# A nanobody against a Panacea domain protein

The surface this nanobody covers is mostly helical, with aromatic and aliphatic side chains lying among polar ones, and it extends to the end of the target chain. It belongs to an antitoxin SocA-like Panacea domain-containing protein from Flavobacterium. All structures and binding effects here are model predictions, and experiments might show otherwise.

Target sequence: MYNPVTIVNYFIKKYPNDEQLTPMKLIKLTYIAYGWYLALSDGEQLVDEEPQAWDLGPVLPTLYESLKKYGGNKVKEPIFLKSAVNDAISDQDSDFLDFIWDKYGNCSGRELSAITHTKGTPWSLVYPKGYNLTLPKELVKKYYETKMHEILERAS

Starting nanobody: EVQLVESGGGVVQPGRSLRLSCAASGFIYPYDIDHWVRQAPGKGLEWIGNILTSGFIQYNPSLKSLVTISRDDSTNTLYLQMNSLRAEDTAIYYCARNIFLKLMLGPSGFNYDSWGKGTLVTVSS

Co-folded model of the target and the binder:
């Protein structure tokens, strides 16, 4: 498992020319990667933080705290992370994150927010139940497994 | 680059069983999906089934009772067991592979990332 800031820094370092690389976009990309990773690895977590259902969709609260000072602005530099935290992403996981970007990276933070908090998403099942409740790992996994199976049907 | 080589084809009498093998080499991506596909003479491609890296298996519903897909991870070999063979099962049998992460970007149908050369199965008395 990685620190969520490690994942965010991967995107910042690799895509310095994306003018839409806001805190919202970074948070939603990290959540989407977390969801796909659960499905593809049969329950392994990409990051060591569980998402919560907030007003504008899923959020990693600690990651949000690290990014909130940037407001709606582009994050231009990697976020400081103490050297004692493992920040090396494996080649396999780098390939995974690159494909996540290839699929979702043209979206704005607003568009990714809409994708992740629409009806039928894990967010939609949790948000009505209370304020900032955790999105259960198994609910998120099942949602992305359904998407995985839909993609596989296109290859049958 | 992944290379896929099928073997085990040949002439077999109706009602008999046959096991096909597909040896894979050059494996470099996680989350691969291995498929079996066949093409009868003068006909289009027919998907038989697949196996995911996790071990989850899917079958063409019309063939499900006749075939079994398995994989030996220690030898990186995919298998197709076929039972109660009929003349209509005469075909070239291919193994093929998707990289799931690429499939996630939009390809569909028989647009697989790698194909074997195929092995001919002839069901004849």
């Amino acid at each position: 498992m990685y620190n969520p800031v490690t994942i965010v820094n991967y995107f910042i370092k690799k895509y310095p020319n994306d003018e839409q690389l806001t805190p919202m976009k970074l948070i939603k990309l990290t959540y989407i990667a977390y969801g796909w990773y659960l499905a593809l690895s049969d329950g392994e977590q990409l990051v060591d933080e569980e998402p919560q259902a907030w007003d504008l969709g899923p959020v990693l609260p600690t990651l949000y705290e690290s990014l909130k000072k940037y407001g709606g602005n582009k994050v231009k530099e990697p976020i400081f992370l103490k050297s004692a935290v493992n920040d090396a992403i494996s080649d396999q996981d780098s390939d995974f994150l690159d494909f996540i970007w290839d699929k979702y990276g043209n979206c704005s933070g607003r568009e990714l927010s809409a994708i992740t908090h629409t009806k039928g998403t894990p967010w939609s099942l949790v948000y009505p139940k209370g304020y900032n409740l955790t999105l259960p790992k198994e609910l998120v996994k099942k949602y992305y497994e359904t998407k995985m199976h839909e993609i596989l049907e296109r290859a049958s | 680059e992944v290379q896929l080589v099928e073997s085990g084809g040949g002439v077999v009498q109706p009602g008999r069983s046959l096991r096909l093998s597909c040896a894979a080499s050059g494996f470099i991506y996680p989350y691969d999906i291995d498929h079996w596909v066949r093409q009868a003479p003068g006909k289009g491609l027919e998907w038989i089934g697949n196996i995911l890296t996790s071990g989850f298996i899917q079958y063409n519903p019309s063939l499900k009772s006749l075939v079994t897909i398995s994989r030996d991870d220690s030898t990186n070999t995919l298998y197709l067991q076929m039972n109660s063979l009929r003349a209509e099962d005469t075909a070239i049998y291919y193994c093929a592979r998707n990289i799931f992460l690429k499939l996630m970007l939009g390809p569909s149908g028989f647009n697989y990332d790698s194909w074997g050369k195929g092995t001919l199965v002839t069901v004849s008395s």

Residues are numbered sequentially along each chain, without an antibody numbering scheme. Of the three binding loops, CDR3 makes most of the starting contacts. Each variant is made from the baseline, the best design so far, and compared with it.

## CDR3 and its neighbours on the target helices

In variant 1, L to I at position 105 with Y to F at position 112 seems to diminish predicted affinity greatly. In the baseline, binder L105 rests on target F99, D102 and K103, while binder Y112 hydrogen-bonds to the backbone of target A155. Isoleucine branches closer to the main chain, and phenylalanine lacks the hydroxyl. The variant has no reliable pose, so either change could be responsible.

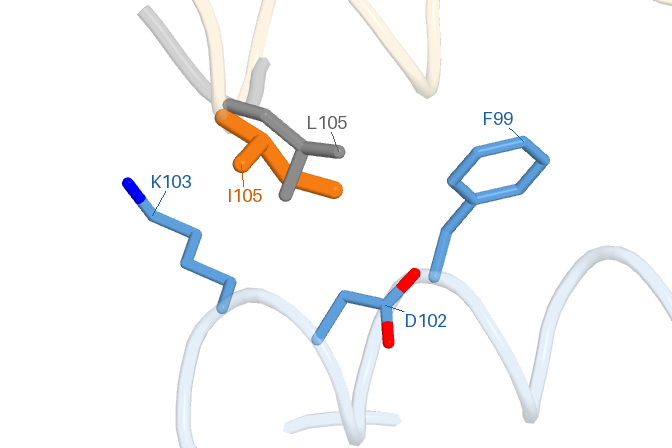
L to I at position 105 is shown near target F99, D102 and K103, with the old side chain gray, the new one orange and target residues blue. These views use one predicted model apiece and draw its polar contacts as dashes; the text follows the consensus of the predictions, so the two can differ.

Variant 2 modifies the binder through P to E at position 30, F to V at position 100, K to V at position 102 and G to W at position 106, and predicted affinity falls steeply. Binder F100 normally lies among target W36, L40, M148, I151 and L152. Valine may be too small for that hydrophobic patch, although the new contacts are unknown and three other edits accompany it.

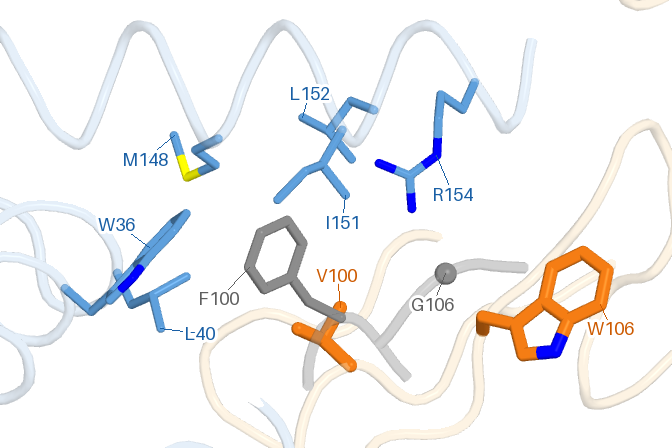
F to V at position 100 and G to W at position 106 are laid onto the earlier pose near target W36, L40, M148 and R154.

Against the baseline, variant 3, with P to H at position 30 and F to V at position 100, is predicted to be a much poorer binder. It replaces the CDR1 proline touching target Q92 and again removes the ring at binder position 100. No dependable pose emerges. Suspicion of the valine grows, but it is never tested alone.

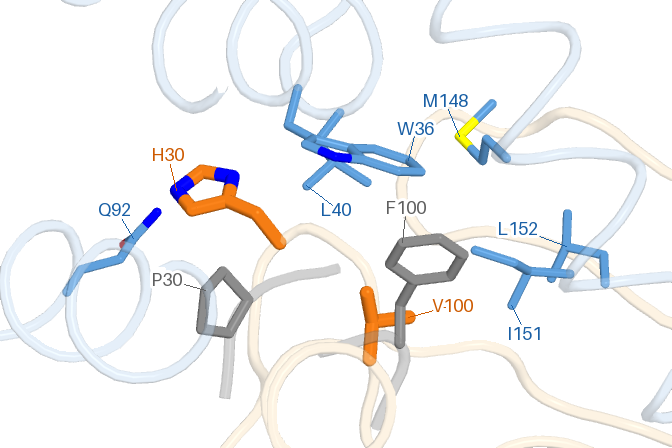
F to V at position 100 and P to H at position 30 are laid onto the earlier pose near target W36, L40, Q92 and L152.

Per the model, H to M at position 35 with M to Y at position 104, variant 4, probably lowers affinity sharply. Binder H35 only grazes target A155, whereas binder M104 lies against target W36 and K103 and hydrogen-bonds to the latter through its backbone. A rigid ring may fit poorly where flexible methionine sits, though the variant cannot be placed with confidence.

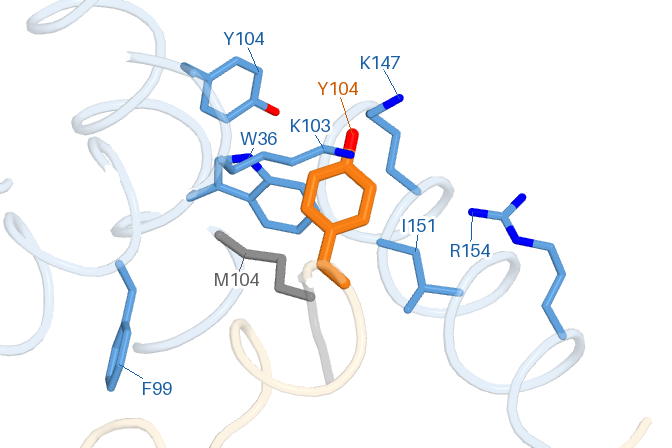
M to Y at position 104 is shown among target W36, F99, K103 and I151.

In variant 5, L to W at position 101 with G to W at position 106 seems to diminish computed affinity. Binder L101 meets the rings of target F96 and F99, and binder G106 brushes target R154. Two tryptophans could crowd the interface or reshape the loop, but their placement is uncertain.

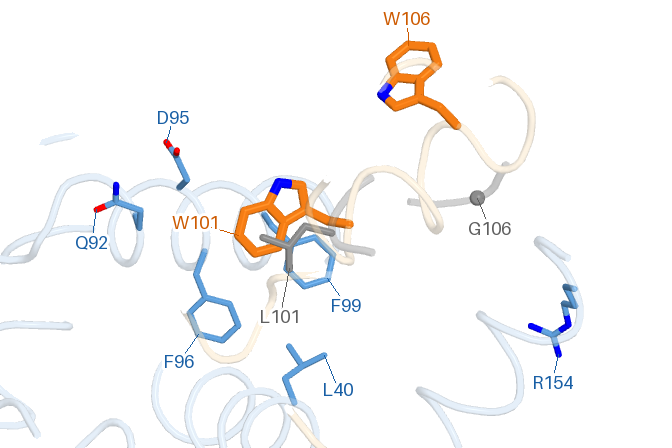
L to W at position 101 and G to W at position 106 appear with target F96, F99 and R154.

Variant 6 brings M to L at position 104, L to I at position 105, P to W at position 107 and G to E at position 109, and expected affinity drops a long way. In the baseline, the backbones of binder P107 and G109 hydrogen-bond to target R154. Proline and glycine have unusual backbone preferences, so replacing them may alter the loop. Without a trustworthy pose, no single edit can be blamed.

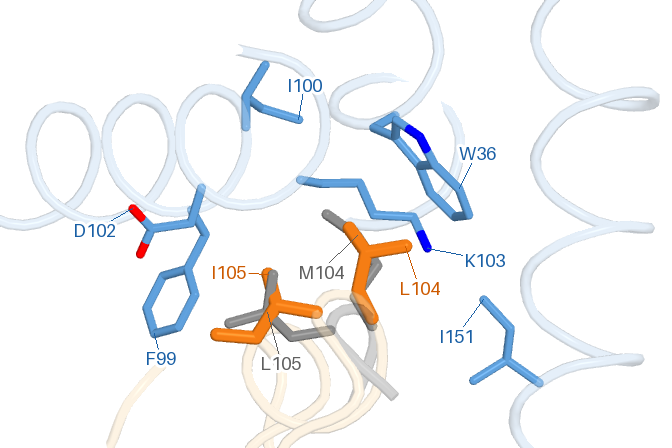
M to L at position 104 and L to I at position 105 appear with target W36, F99, D102 and K103.

Compared with the baseline, F to Y at position 56, P to G at position 107, S to T at position 108 and N to H at position 111 are predicted to leave variant 7 a poorer binder. Beforehand, binder F56 in CDR2 touches target H149, binder P107 and S108 meet target R154, and binder N111 has no steady partner. The new arrangement is unresolved, and these contacts do not explain the loss.

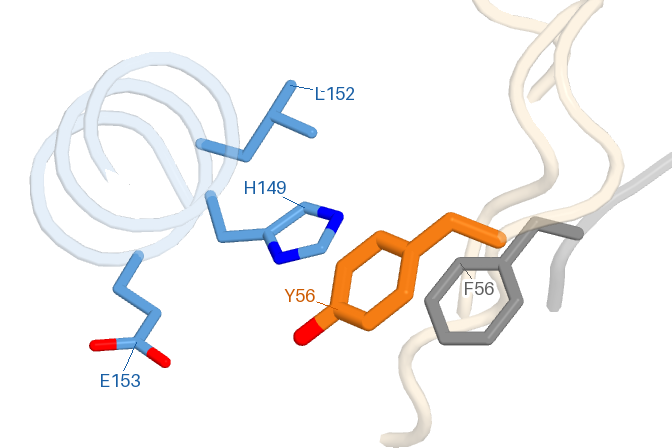
F to Y at position 56 is shown beside target H149, L152 and E153.

According to the model, variant 8, with Y to L at position 29, F to N at position 100, L to N at position 103 and S to D at position 108, probably binds far more weakly. Binder F100 and L103 both cover target I151 in the baseline, and the leucine also reaches target A155. Polar asparagines are plausibly poor substitutes on this nonpolar surface, though no firm pose confirms it.

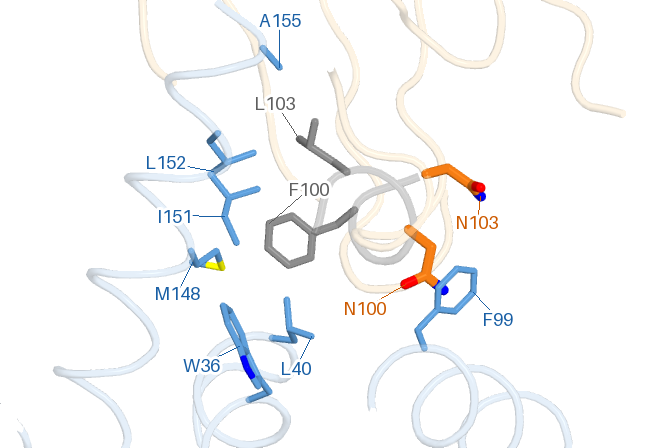
F to N at position 100 and L to N at position 103 are laid onto the earlier pose near target W36, I151, L152 and A155.

In variant 9, K to H at position 102, L to F at position 103, S to W at position 108 and G to Y at position 109 appear to cut modelled affinity severely. The original lysine touches target F99, and the other three residues all meet target R154. Four new rings may be more than the loop can accommodate, but the model does not settle on a pose.

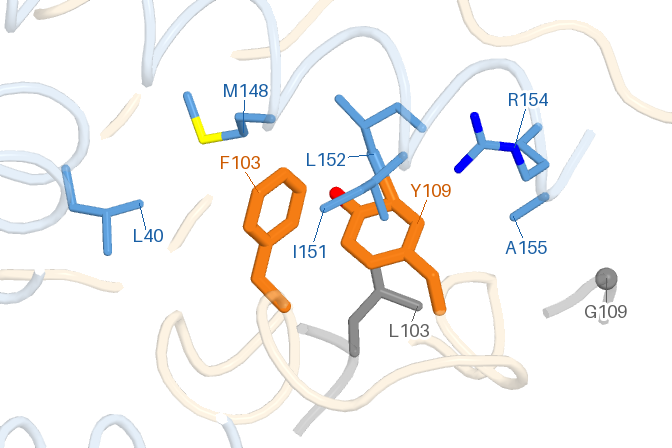
L to F at position 103 and G to Y at position 109 appear with target I151, R154 and A155.

Variant 10 changes the binder through L to I at position 101 and P to K at position 107, and predicted affinity falls heavily. Isoleucine might fit target F96 and F99 less well than leucine, while lysine puts a positive charge where proline meets target R154, itself positive. Both readings are tentative because the new contacts are unknown.

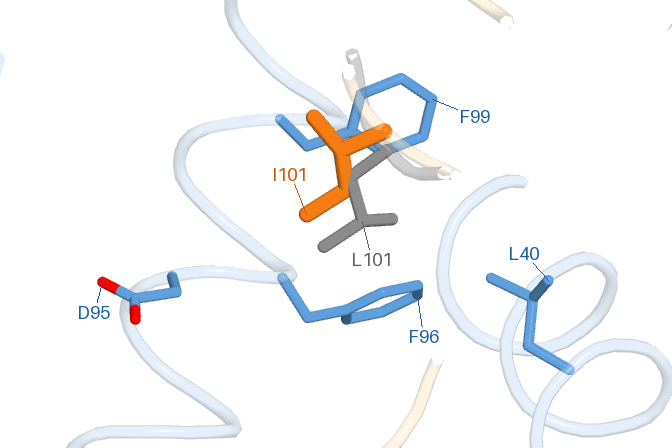
L to I at position 101 is shown near target L40, D95, F96 and F99.

Against the baseline, P to G at position 107 with Y to F at position 112 is predicted to make variant 11 a far poorer binder. The original residues hydrogen-bond to target R154 and A155, respectively, and the variant has no clear placement. Both variants with binder F112 fare badly, but neither isolates it. The starting design remains the baseline.

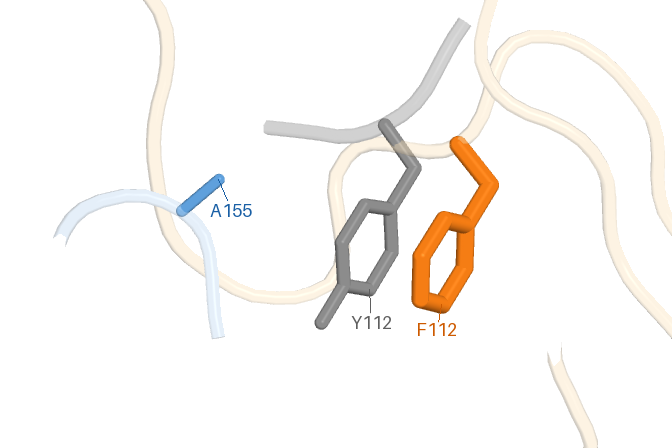
Y to F at position 112 is shown beside target A155.

## CDR1 and the surface around target Q92

Per the model, P to F at position 30 with P to G at position 107, variant 12, probably boosts affinity greatly. Where binder P30 touches only target Q92, F30 also reaches target Y37, L40, S41 and F96. Binder G107 gives up the hydrogen bond to target R154 and just skims target A155.

The surroundings shift too. Binder Y29 now meets target Q92, and binder Y31 leaves target L40 to hydrogen-bond to the Q92 backbone. Binder I33 loses target L152, and binder Y112 loses its hydrogen bond to target A155, so that bond appears dispensable. Covering the largely hydrophobic patch opposite position 30 is a likely source of the gain, although the edits are not separated. Both are carried forward.

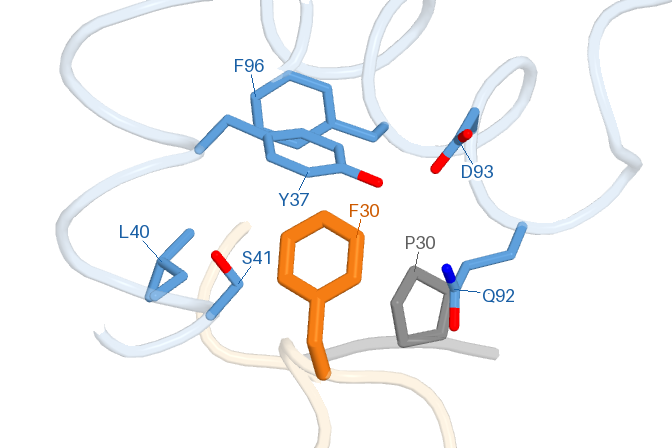
P to F at position 30 is shown with the old binder laid onto the new pose, near target Y37, L40, S41, Q92 and F96.

In variant 13, Y to K at position 29 with I to N at position 99 seems to enhance predicted affinity. Binder Y29 and I99 lie against target Q92 and F99, respectively, and their replacements make only glancing contact. Binder Y31 trades its bond to the target Q92 backbone for one to target D95. Binder S54 gains target D42, and binder F110 replaces S108 against target A155. Lysine may suit the nearby acidic D95, or the benefit may come from these rearrangements. This variant becomes the baseline.

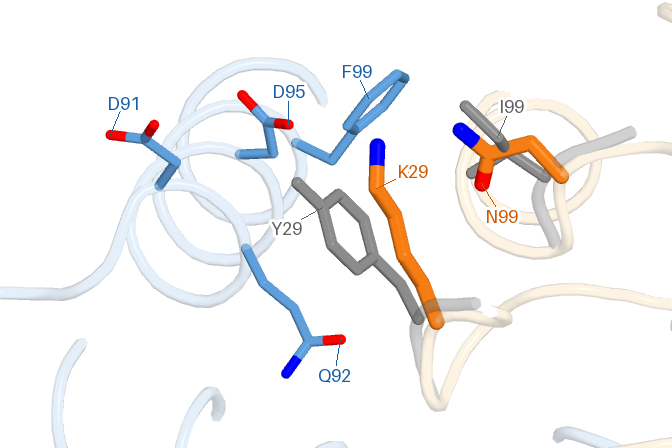
Y to K at position 29 and I to N at position 99 appear with target D91, Q92, D95 and F99.

Variant 14 introduces F to I at position 30, F to Y at position 56, K to Q at position 102 and M to L at position 104, and computed affinity rises. Binder I30 loses target F96 but keeps the rest of its patch and adds a backbone hydrogen bond to target Q92, while binder Y31 settles against target D95. Binder Y56 retains target H149 and L152, and binder Q102 retains target F99. Binder L104 keeps target W36 and K103 but leaves F99.

A closer seating of CDR1 may explain the gain, though no edit can claim it alone. All four enter the baseline. Those at positions 56 and 104 also occur in variants 7 and 6, so a losing combination does not rule out each of its parts.

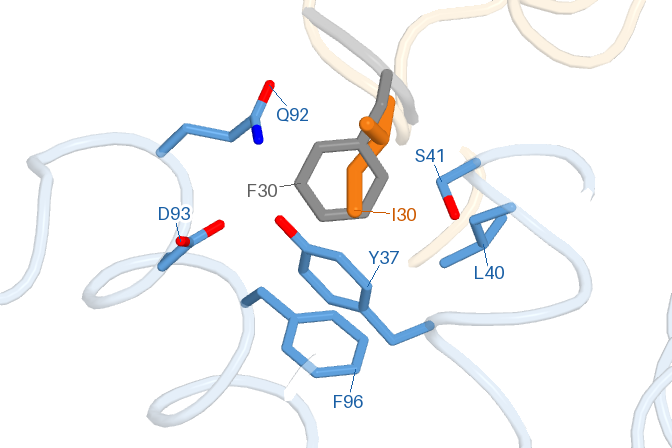
F to I at position 30 is shown among target Y37, L40, S41, Q92 and F96.

## CDR2 and the adjoining loops

Against this baseline, Y to T at position 56 with L to F at position 104 is predicted to leave variant 15 a much poorer binder. Binder T56 keeps target H149 but exchanges L152 for M148. Binder F104 adds contacts with target F99, I100 and Y104, yet loses the backbone hydrogen bond to target K103. Binder Q102 also leaves target F99, and binder F110 leaves target A155 and S156. The ring may displace CDR3, a reading consistent with the tyrosine in variant 4, though threonine could contribute too.

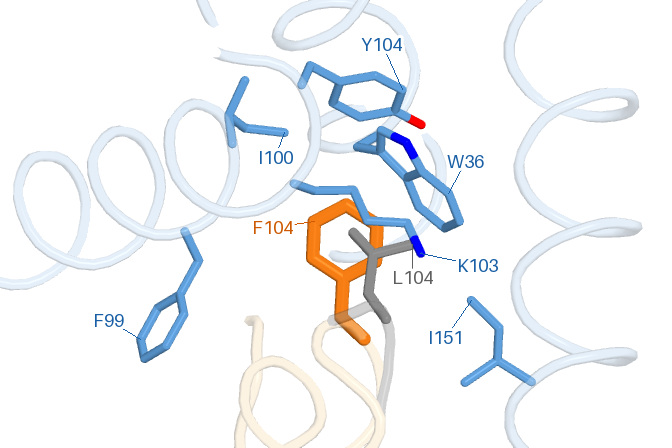
L to F at position 104 is shown among target W36, F99, I100, K103 and Y104.

By the model's estimate, Y to P at position 56 with L to G at position 101, variant 16, probably lowers affinity. Binder P56 keeps target H149 but loses L152, and binder Q58 loses its hydrogen bond to that leucine's backbone. With no side chain, binder G101 leaves target F96 and scarcely reaches F99, from which binder Q102 and L105 also withdraw. Thinner packing in both loops is the likely cause.

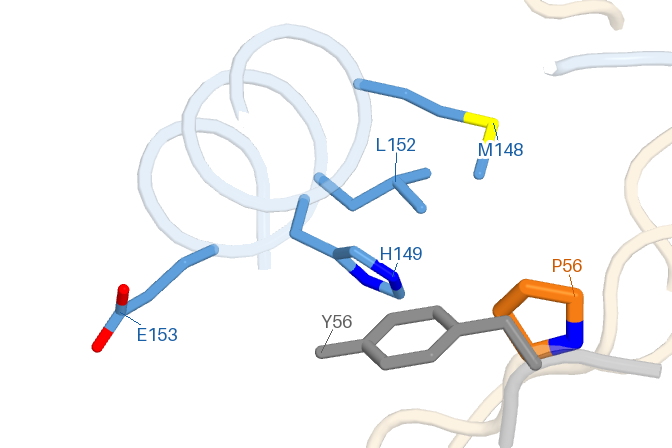
Y to P at position 56 is shown beside target M148, H149, L152 and E153.

In variant 17, I to D at position 30, Y to S at position 56, L to F at position 101 and F to Y at position 110 seem to diminish predicted affinity greatly. Aspartate would put a charge where isoleucine covers target Y37 and L40, and serine removes the ring lying on target H149 and L152. The other edits enlarge side chains already in contact. With no reliable pose, the loss cannot be divided among them.

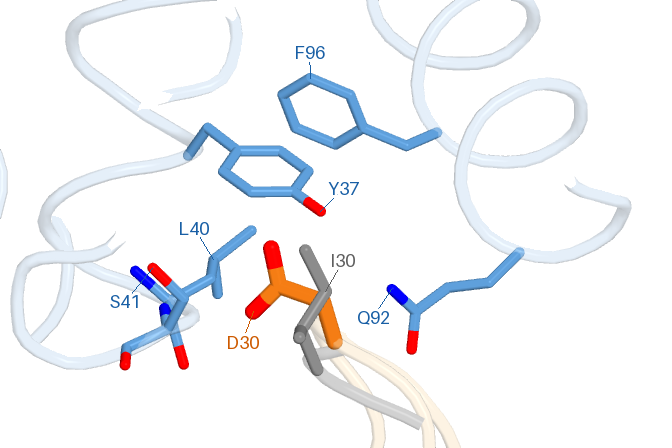
I to D at position 30 is laid onto the earlier pose near target Y37, L40, S41, Q92 and F96.

## The interface as a whole

The best design is variant 14, which has a confidently modelled interface and is predicted to bind far better than the start. It differs from the starting nanobody in carrying K29, I30, Y56, N99, Q102, L104 and G107.

Final nanobody: EVQLVESGGGVVQPGRSLRLSCAASGFIKIYDIDHWVRQAPGKGLEWIGNILTSGYIQYNPSLKSLVTISRDDSTNTLYLQMNSLRAEDTAIYYCARNNFLQLLLGGSGFNYDSWGKGTLVTVSS

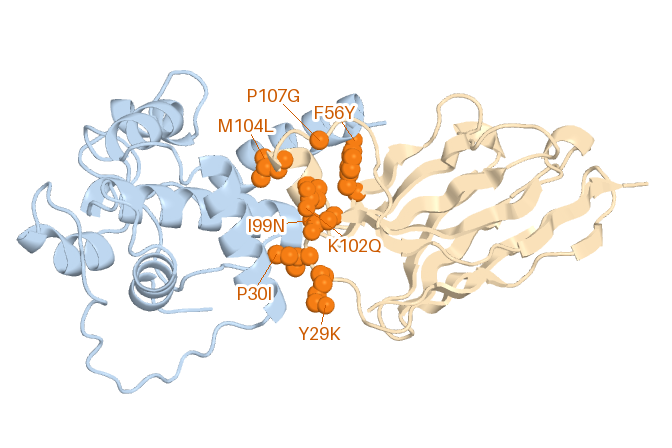
The whole final complex is shown with the target pale blue, the binder pale orange and the side chains that differ from the start as orange spheres.

The predictions favor hydrophobic coverage from all three loops. In CDR1, this means isoleucine or phenylalanine at position 30 against target Y37 and L40, with binder Y31 hydrogen-bonding to target D95. In CDR2, it means an aromatic ring at position 56 against target H149 and L152, supported by binder L52 and Q58.

In CDR3, the favored designs keep phenylalanine at position 100 on the patch around target W36, M148 and I151, and leucine at position 101 on target F96 and F99. They also keep leucines at positions 103 and 105, and leucine or methionine at position 104 with its backbone bonded to target K103. Polar side chains are accommodated at binder positions 29, 99 and 102.

The predictions argue against small or polar residues at position 100, rings at 104, rings or glycine at 101, acidic residues at 30 and loss of the ring at 56. Each of these preferences is inferred from edits made in combination.